Fitting a helical minibinder to an SCP2 domain

The starting design was a 76-residue minibinder that laid three helices against an SCP2 domain-containing protein from Ectobacillus.

Target sequence: MISLLQSFAMHAQGQEHLKPLLPKQERAVSFRFGGESCTIRLSQQGITVSEGEESVEVVTVQQEEDLQKLLAGAVRMQPLLRRKGMVYTGTYRTLLLLESLFYVSQPLEQGA

Starting binder sequence: SKFDLEKYKKKAEKRAEPSKKYFEELGYGPDSKAWKAWVEQVALFVEDEEEEDEEDEEELLEEYEEIRSSFEKAVS

A model of the two together, with the target as the first chain:
């Protein structure tokens, strides 16, 4: 799990177009999967990942496939919550920020 | 206080400047629906940073869903 989040952070850190979404004050979100936990930290200064559950805002993912899809921006969080593939404790603002960040980290299609 | 994206649009355009070249290279210039929807999305998060009171999260969710839907349609 931590390697998936670290890979996302490394990829996203290099994408200047994501900076407008990054908060001025650091927001930390912890992820749980398979008895492991790690914490991603988001701010204008960068994106970092550390081992352990260091935030009260927590995403729990039941399947590795869902975690991979989520980080790839391939699934919306609300449908995943409804079918209980994911459990989230925290504010809607943080949830929406994560969803937006994961989505736009993917290459956008060329315009018409 | 009400959620008002128009109040934050100028600040959001300035904040979105790092994204401008990326969008332009994909064909989404400053007049495109995609760029305008992106600026509105940025404005939503700018408002979140500047408003300290607990504006209704339901209202925030509704605004986000409209902006996100518009953005997805514009870039697909």

Helix 1 of the binder reached target His17, Pro20 and the tail around target Leu108. Helix 2 set Trp38 and Phe45 against a hydrophobic patch that included target Leu21, Leu96 and Val104. Helix 3 followed the target helix bearing Glu99, Ser100 and Tyr103. All structures and binding outcomes here were computed, not measured.

Each mutant was compared with the parent sequence, the best design up to that point. Target residues are labelled as such, and all others belong to the binder.

The first mutant paired Tyr22Met with Leu61Phe, and the prediction was, in short, far worse. Tyr22 had rested against target His17 and Leu108 and hydrogen-bonded to the latter's backbone, while Leu61 had only grazed the target. The mutant could not be placed reliably. Losing the tyrosine's ring and hydroxyl may have mattered, as may the added bulk at 61.

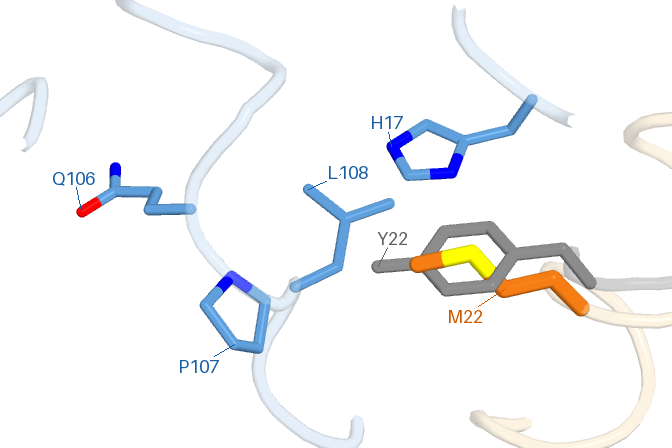
Tyr22Met near target His17 and Leu108, with the old side chain in gray, the new one in orange and target residues in blue. Only one of the repeated predictions is pictured each time, with dashes for its possible hydrogen bonds; the discussion ignores those that don't recur across predictions.

With Asp48Glu, Glu57Met and Tyr64Asn, the predicted grip loosened sharply, leaving no trustworthy complex. Asp48 had formed salt bridges with target Arg27 and Arg93, Glu57 had touched target Tyr92, and Tyr64 had hydrogen-bonded to target Glu99 and Ser100. Asparagine was perhaps too short to reach the tyrosine's partners.

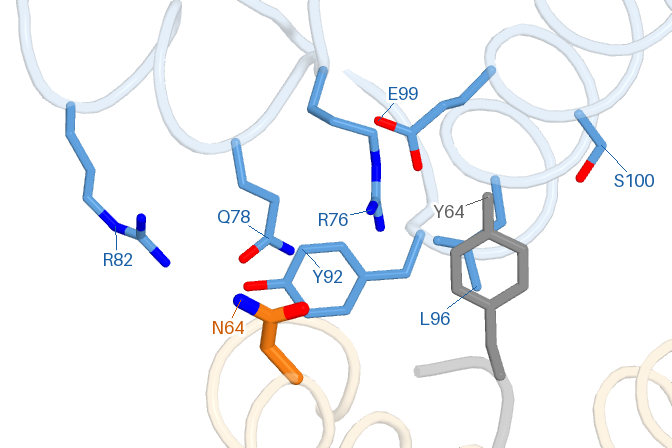
Tyr64Asn, overlaid on the parent's pose, near target Leu96, Glu99 and Ser100.

Given Glu49Leu and Glu72Ile, computed binding dropped steeply, and the binder's position became uncertain. Glu49 had hydrogen-bonded to the backbone of target Lys24, and Glu72 had paired with target Arg76. Hydrocarbon side chains can do neither, which offered a likely explanation.

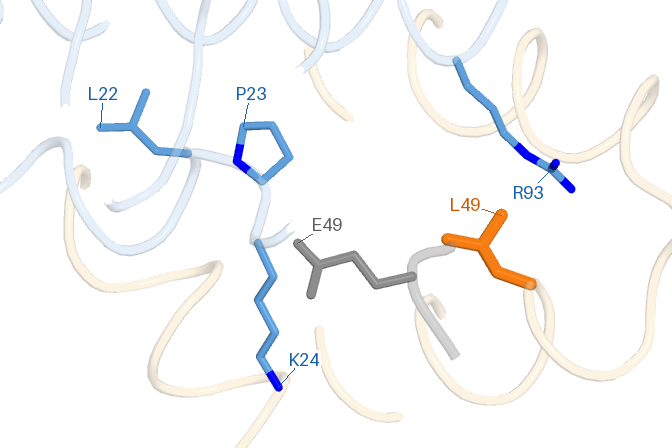
Glu49Leu, overlaid on the parent's pose, near target Pro23 and Lys24.

The form carrying Tyr22Ser, Leu26Val and Arg68Glu was predicted to grip far less tightly and had no dependable placement. Tyr22 and Leu26 had held the target's tail, and Arg68 had formed a salt bridge with target Glu99. Reversing that charge might have suited nearby target Arg76, but would also have set one acid against another.

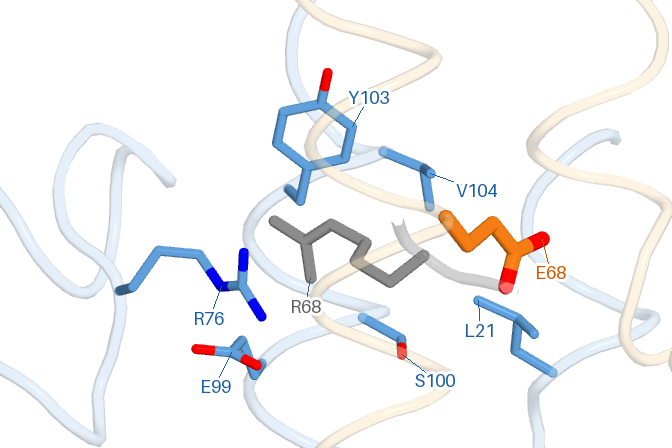
Arg68Glu, overlaid on the parent's pose, near target Arg76, Glu99 and Tyr103.

The Pro18Ile and Leu60Phe mutant bound better in the model and became the parent sequence. In helix 1, proline had only skimmed the surface, whereas isoleucine lay against target Glu16, Lys19 and Pro20. In helix 3, Phe60 kept leucine's contacts with target Arg93 and Leu96. Fuller packing or a more regular helix 1 could have helped, but neither mutation was tested alone.

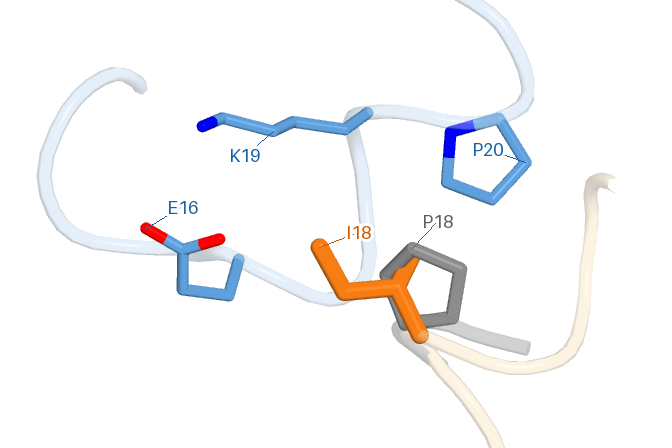
Pro18Ile beside target Glu16, Lys19 and Pro20.

For Gln41Asn with Glu72Tyr, the computed verdict came down to two words: far worse. Gln41 had hydrogen-bonded to target Ser100, and Glu72 had met target Arg76 and Tyr103. No credible complex emerged, so the shorter amide and the missing negative charge remained only suspects.

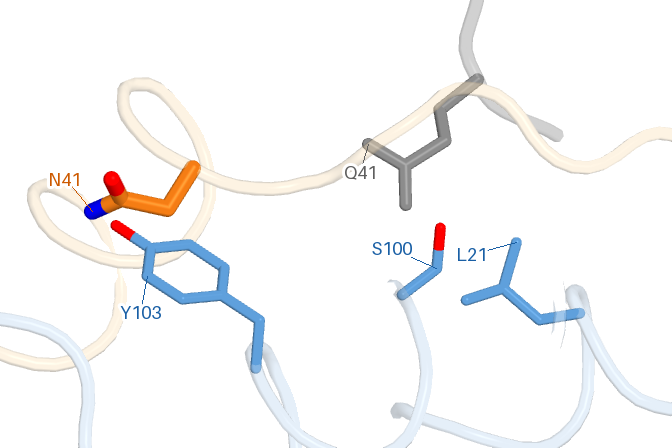
Gln41Asn, overlaid on the parent's pose, near target Leu21, Ser100 and Tyr103.

With Gln41Leu, Glu49Gln and Tyr64Thr, the modelled grip loosened greatly. Leu41 exchanged the hydrogen bond to target Ser100 for contact with target Leu21, and Gln49 bonded to the target backbone at Leu22 instead of Lys24. Thr64 still touched target Leu96 but lacked the hydrogen bonds to target Glu99 and Ser100. Leaving that serine without either former partner may have been costly.

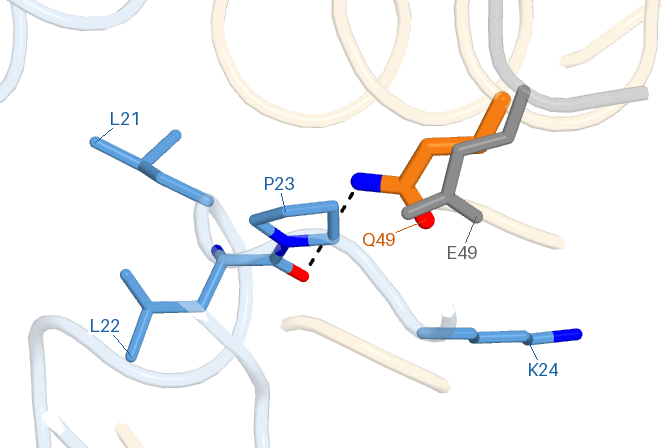
Glu49Gln beside target Leu22, Pro23 and Lys24.

After Leu26Phe and Leu61Val, predicted binding fell a long way, and the new contacts could not be read with confidence. Leu26 had lain against target Gln110, and Leu61 in this parent against target Gln78 and Leu96. The ring may have crowded the tail, or the shorter valine left a gap.

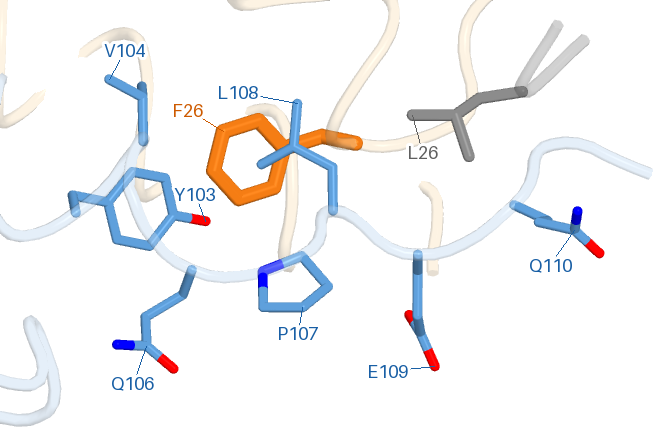
Leu26Phe, overlaid on the parent's pose, near target Leu108, Glu109 and Gln110.

The Ser19Thr and Tyr64Phe form was expected to hold the target less tightly. Thr19 touched target His17 and Pro20 but lost serine's hydrogen bond to the histidine's backbone. Phe64 stayed against target Leu96 but, having no hydroxyl, could not bond to target Glu99 or Ser100. Similar shapes apparently did not make up for the missing polar contacts.

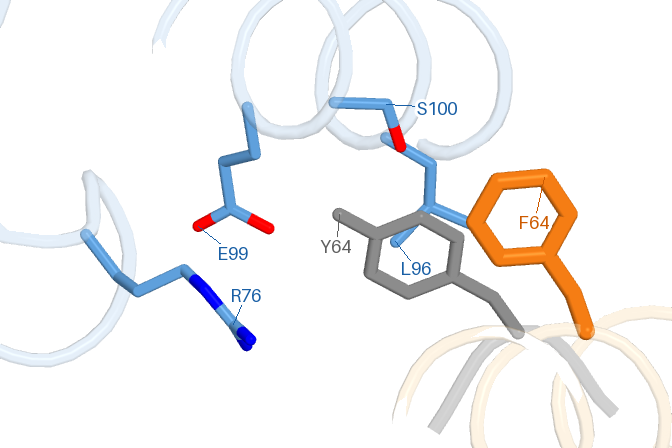
Tyr64Phe beside target Leu96, Glu99 and Ser100.

The mutant with Lys9Leu, Gln41Leu and Glu47Lys was predicted to bind better and became the parent sequence. Positions 9 and 47 had no lasting target contact before or after. Leu41, in helix 2, again traded target Ser100 for target Leu21, this time with Tyr64 still present. That hydrophobic contact plausibly helped, although indirect effects of the other mutations could not be excluded.

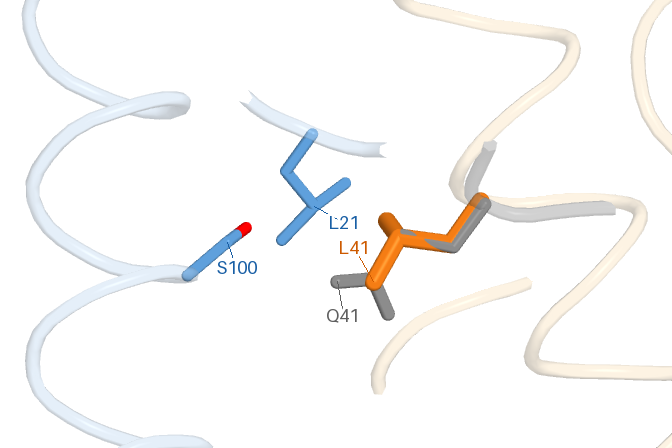
Gln41Leu beside target Leu21 and Ser100.

Summed up briefly, Tyr22Leu with Leu26Lys was far worse in the prediction, with no convincing arrangement on the target. Tyr22 had covered target His17 and Leu108, and Leu26 had met target Gln110. Removing a broad ring and adding a charge probably spoiled the fit at this end of helix 1.

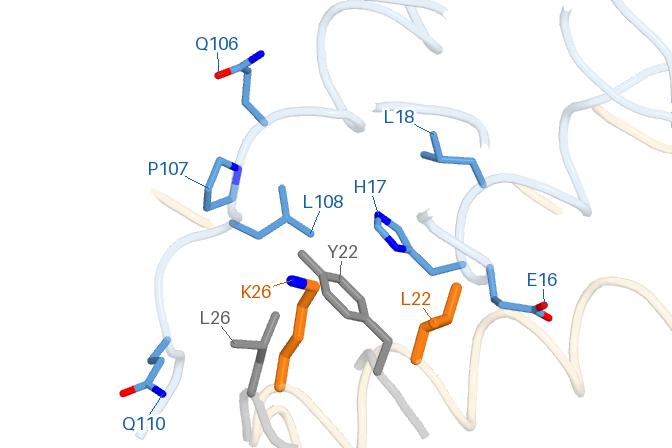
Tyr22Leu and Leu26Lys, overlaid on the parent's pose, near target His17, Leu108 and Gln110.

Under Leu26Ile, Asp48Glu and Tyr64Arg, the computed grip loosened. Ile26 shifted from target Gln110 to target Leu108, and Glu48 kept the salt bridge to target Arg93 but not to target Arg27. Arg64 lay against target Tyr92, abandoning target Leu96, Glu99 and Ser100. New contacts elsewhere seemed insufficient to cover these losses.

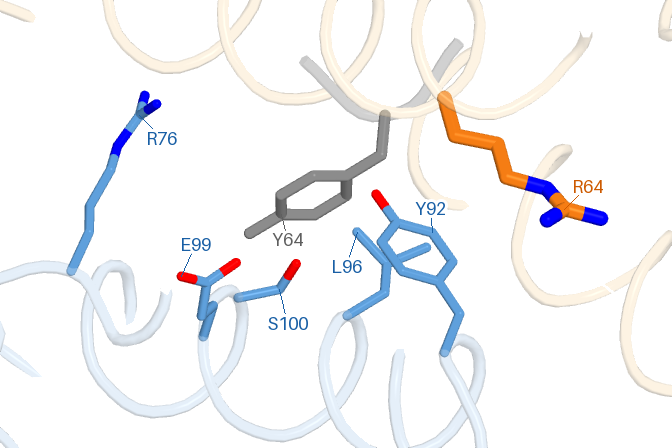
Tyr64Arg beside target Tyr92, Leu96, Glu99 and Ser100.

Given Phe45Leu and Glu55Asp, predicted binding stayed about level, and the parent sequence was kept. Leu45 retained target Leu21 and Leu97 while swapping target Leu96 for target Pro23. Loop residue 55 bonded to target Arg93 through its own backbone, which presumably made side-chain length unimportant.

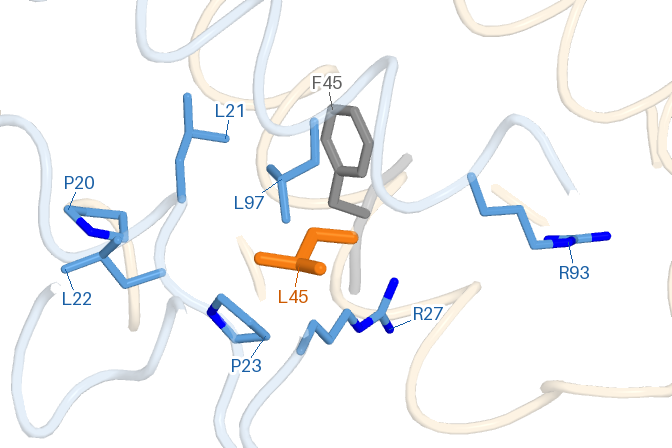
Phe45Leu beside target Leu21, Pro23 and Leu97.

The Ile18His and Asp48Tyr form gripped about as tightly in the model and was not carried forward. His18 remained against target Lys19 and Pro20 and hydrogen-bonded to target Glu16. Tyr48 gave up the salt bridges but still touched target Arg93 and bonded to target Thr94. Meanwhile Glu52 paired with target Arg27, possibly compensating for the missing acid.

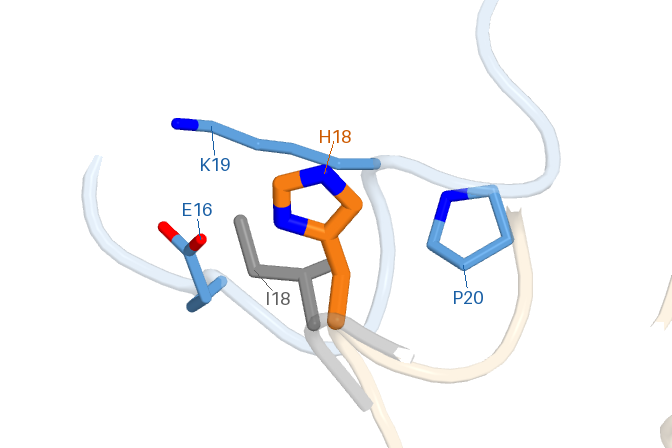
Ile18His beside target Glu16, Lys19 and Pro20.

The mutant combining Glu49Lys, Arg68Leu and Val75Ile was predicted to bind far worse. Lys49 lost the hydrogen bond to target Lys24 and brought a like charge near it. Leu68 still touched target Arg76 and Tyr103 but could not pair with target Glu99. Closer contact between Ile75 and target Leu108 apparently did not offset these changes.

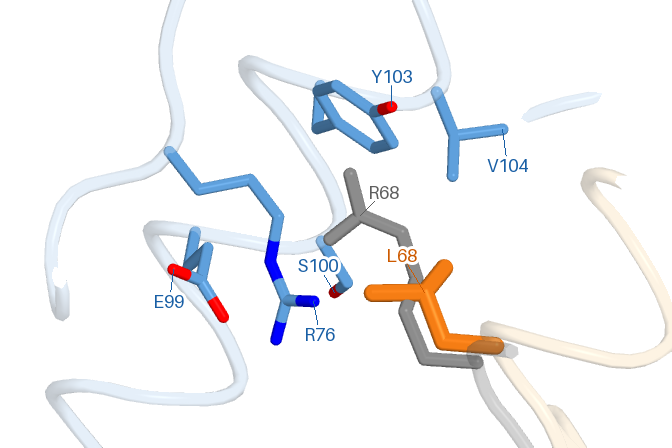
Arg68Leu beside target Arg76, Glu99 and Tyr103.

For Arg15Ala, Val42Ala and Phe60Ala, the short answer from the model was far worse, with no reliable placement. Arg15 and Val42 had both touched target Pro20, and Phe60 had covered target Arg93 and Leu96. Cutting each back to a methyl group probably removed packing from all three helices at once.

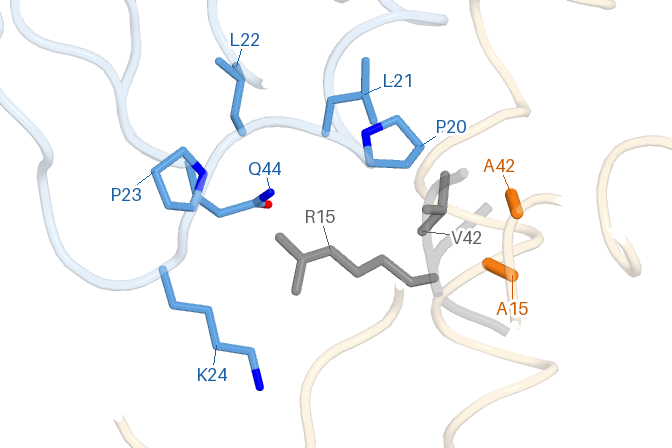
Arg15Ala and Val42Ala, overlaid on the parent's pose, near target Pro20, Leu22 and Lys24.

With Arg15Ile and Glu54Gln, the predicted grip tightened, and both mutations were kept. Ile15 lost arginine's hydrogen bonds to the backbone of target Pro20 and Leu22, but stayed against the proline and removed a positive charge near target Lys24. Loop residue 54 lost its backbone bond to target Arg93, while Glu49 gained contacts with target Lys24 and Gln25. Reduced repulsion may have contributed, although Lys11 now sat near the same target lysine.

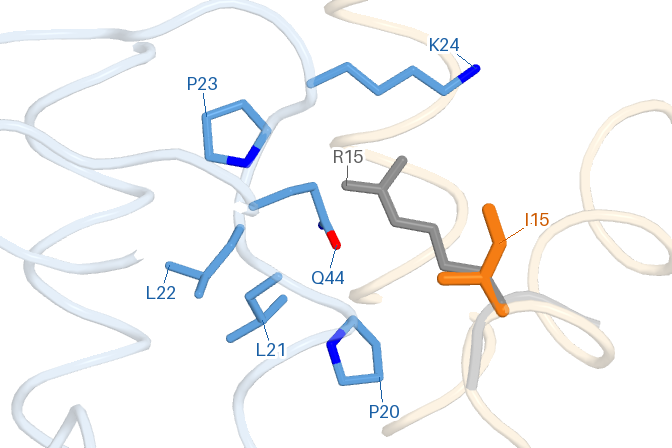
Arg15Ile beside target Pro20, Leu22 and Lys24.

This last mutant was the best overall and was predicted to bind far better than the starting design. It carried Lys9Leu, Arg15Ile, Pro18Ile, Gln41Leu, Glu47Lys, Glu54Gln and Leu60Phe.

Final binder sequence: SKFDLEKYLKKAEKIAEISKKYFEELGYGPDSKAWKAWVELVALFVKDEEEEDQEDEEEFLEEYEEIRSSFEKAVS

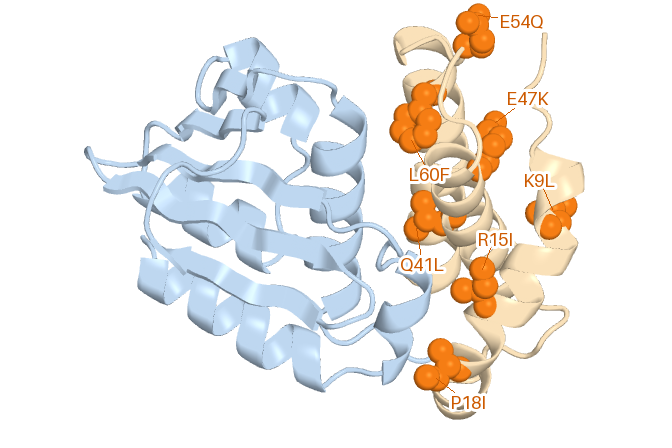
The final complex, with the target in pale blue, the binder in pale orange and side chains that differ from the start as orange spheres.

Because mutations always came in groups, the preferences of single positions remained inferences. The predictions favored hydrophobic side chains around target Pro20 and Leu21, supplied by Ile15, Ile18, Trp38, Leu41 and Val42, and against target Leu96, supplied by Phe45, Phe60 and Leu61. They also favored Tyr22 and Leu26 along the target's tail, and a tyrosine at 64, whose ring met target Leu96 while its hydroxyl reached target Glu99 and Ser100. Around this core, the preferred designs kept Glu49 for the target backbone at Lys24, Arg68 for target Glu99, and Glu72 for target Arg76.

Histidine at 18, leucine at 45, tyrosine at 48 and aspartate at 55 were tolerated in the pairs tried. The predictions argued against replacing Tyr22, Leu26 or Tyr64, removing or reversing the charges at 49, 68 and 72, and trimming several packing residues to alanine together.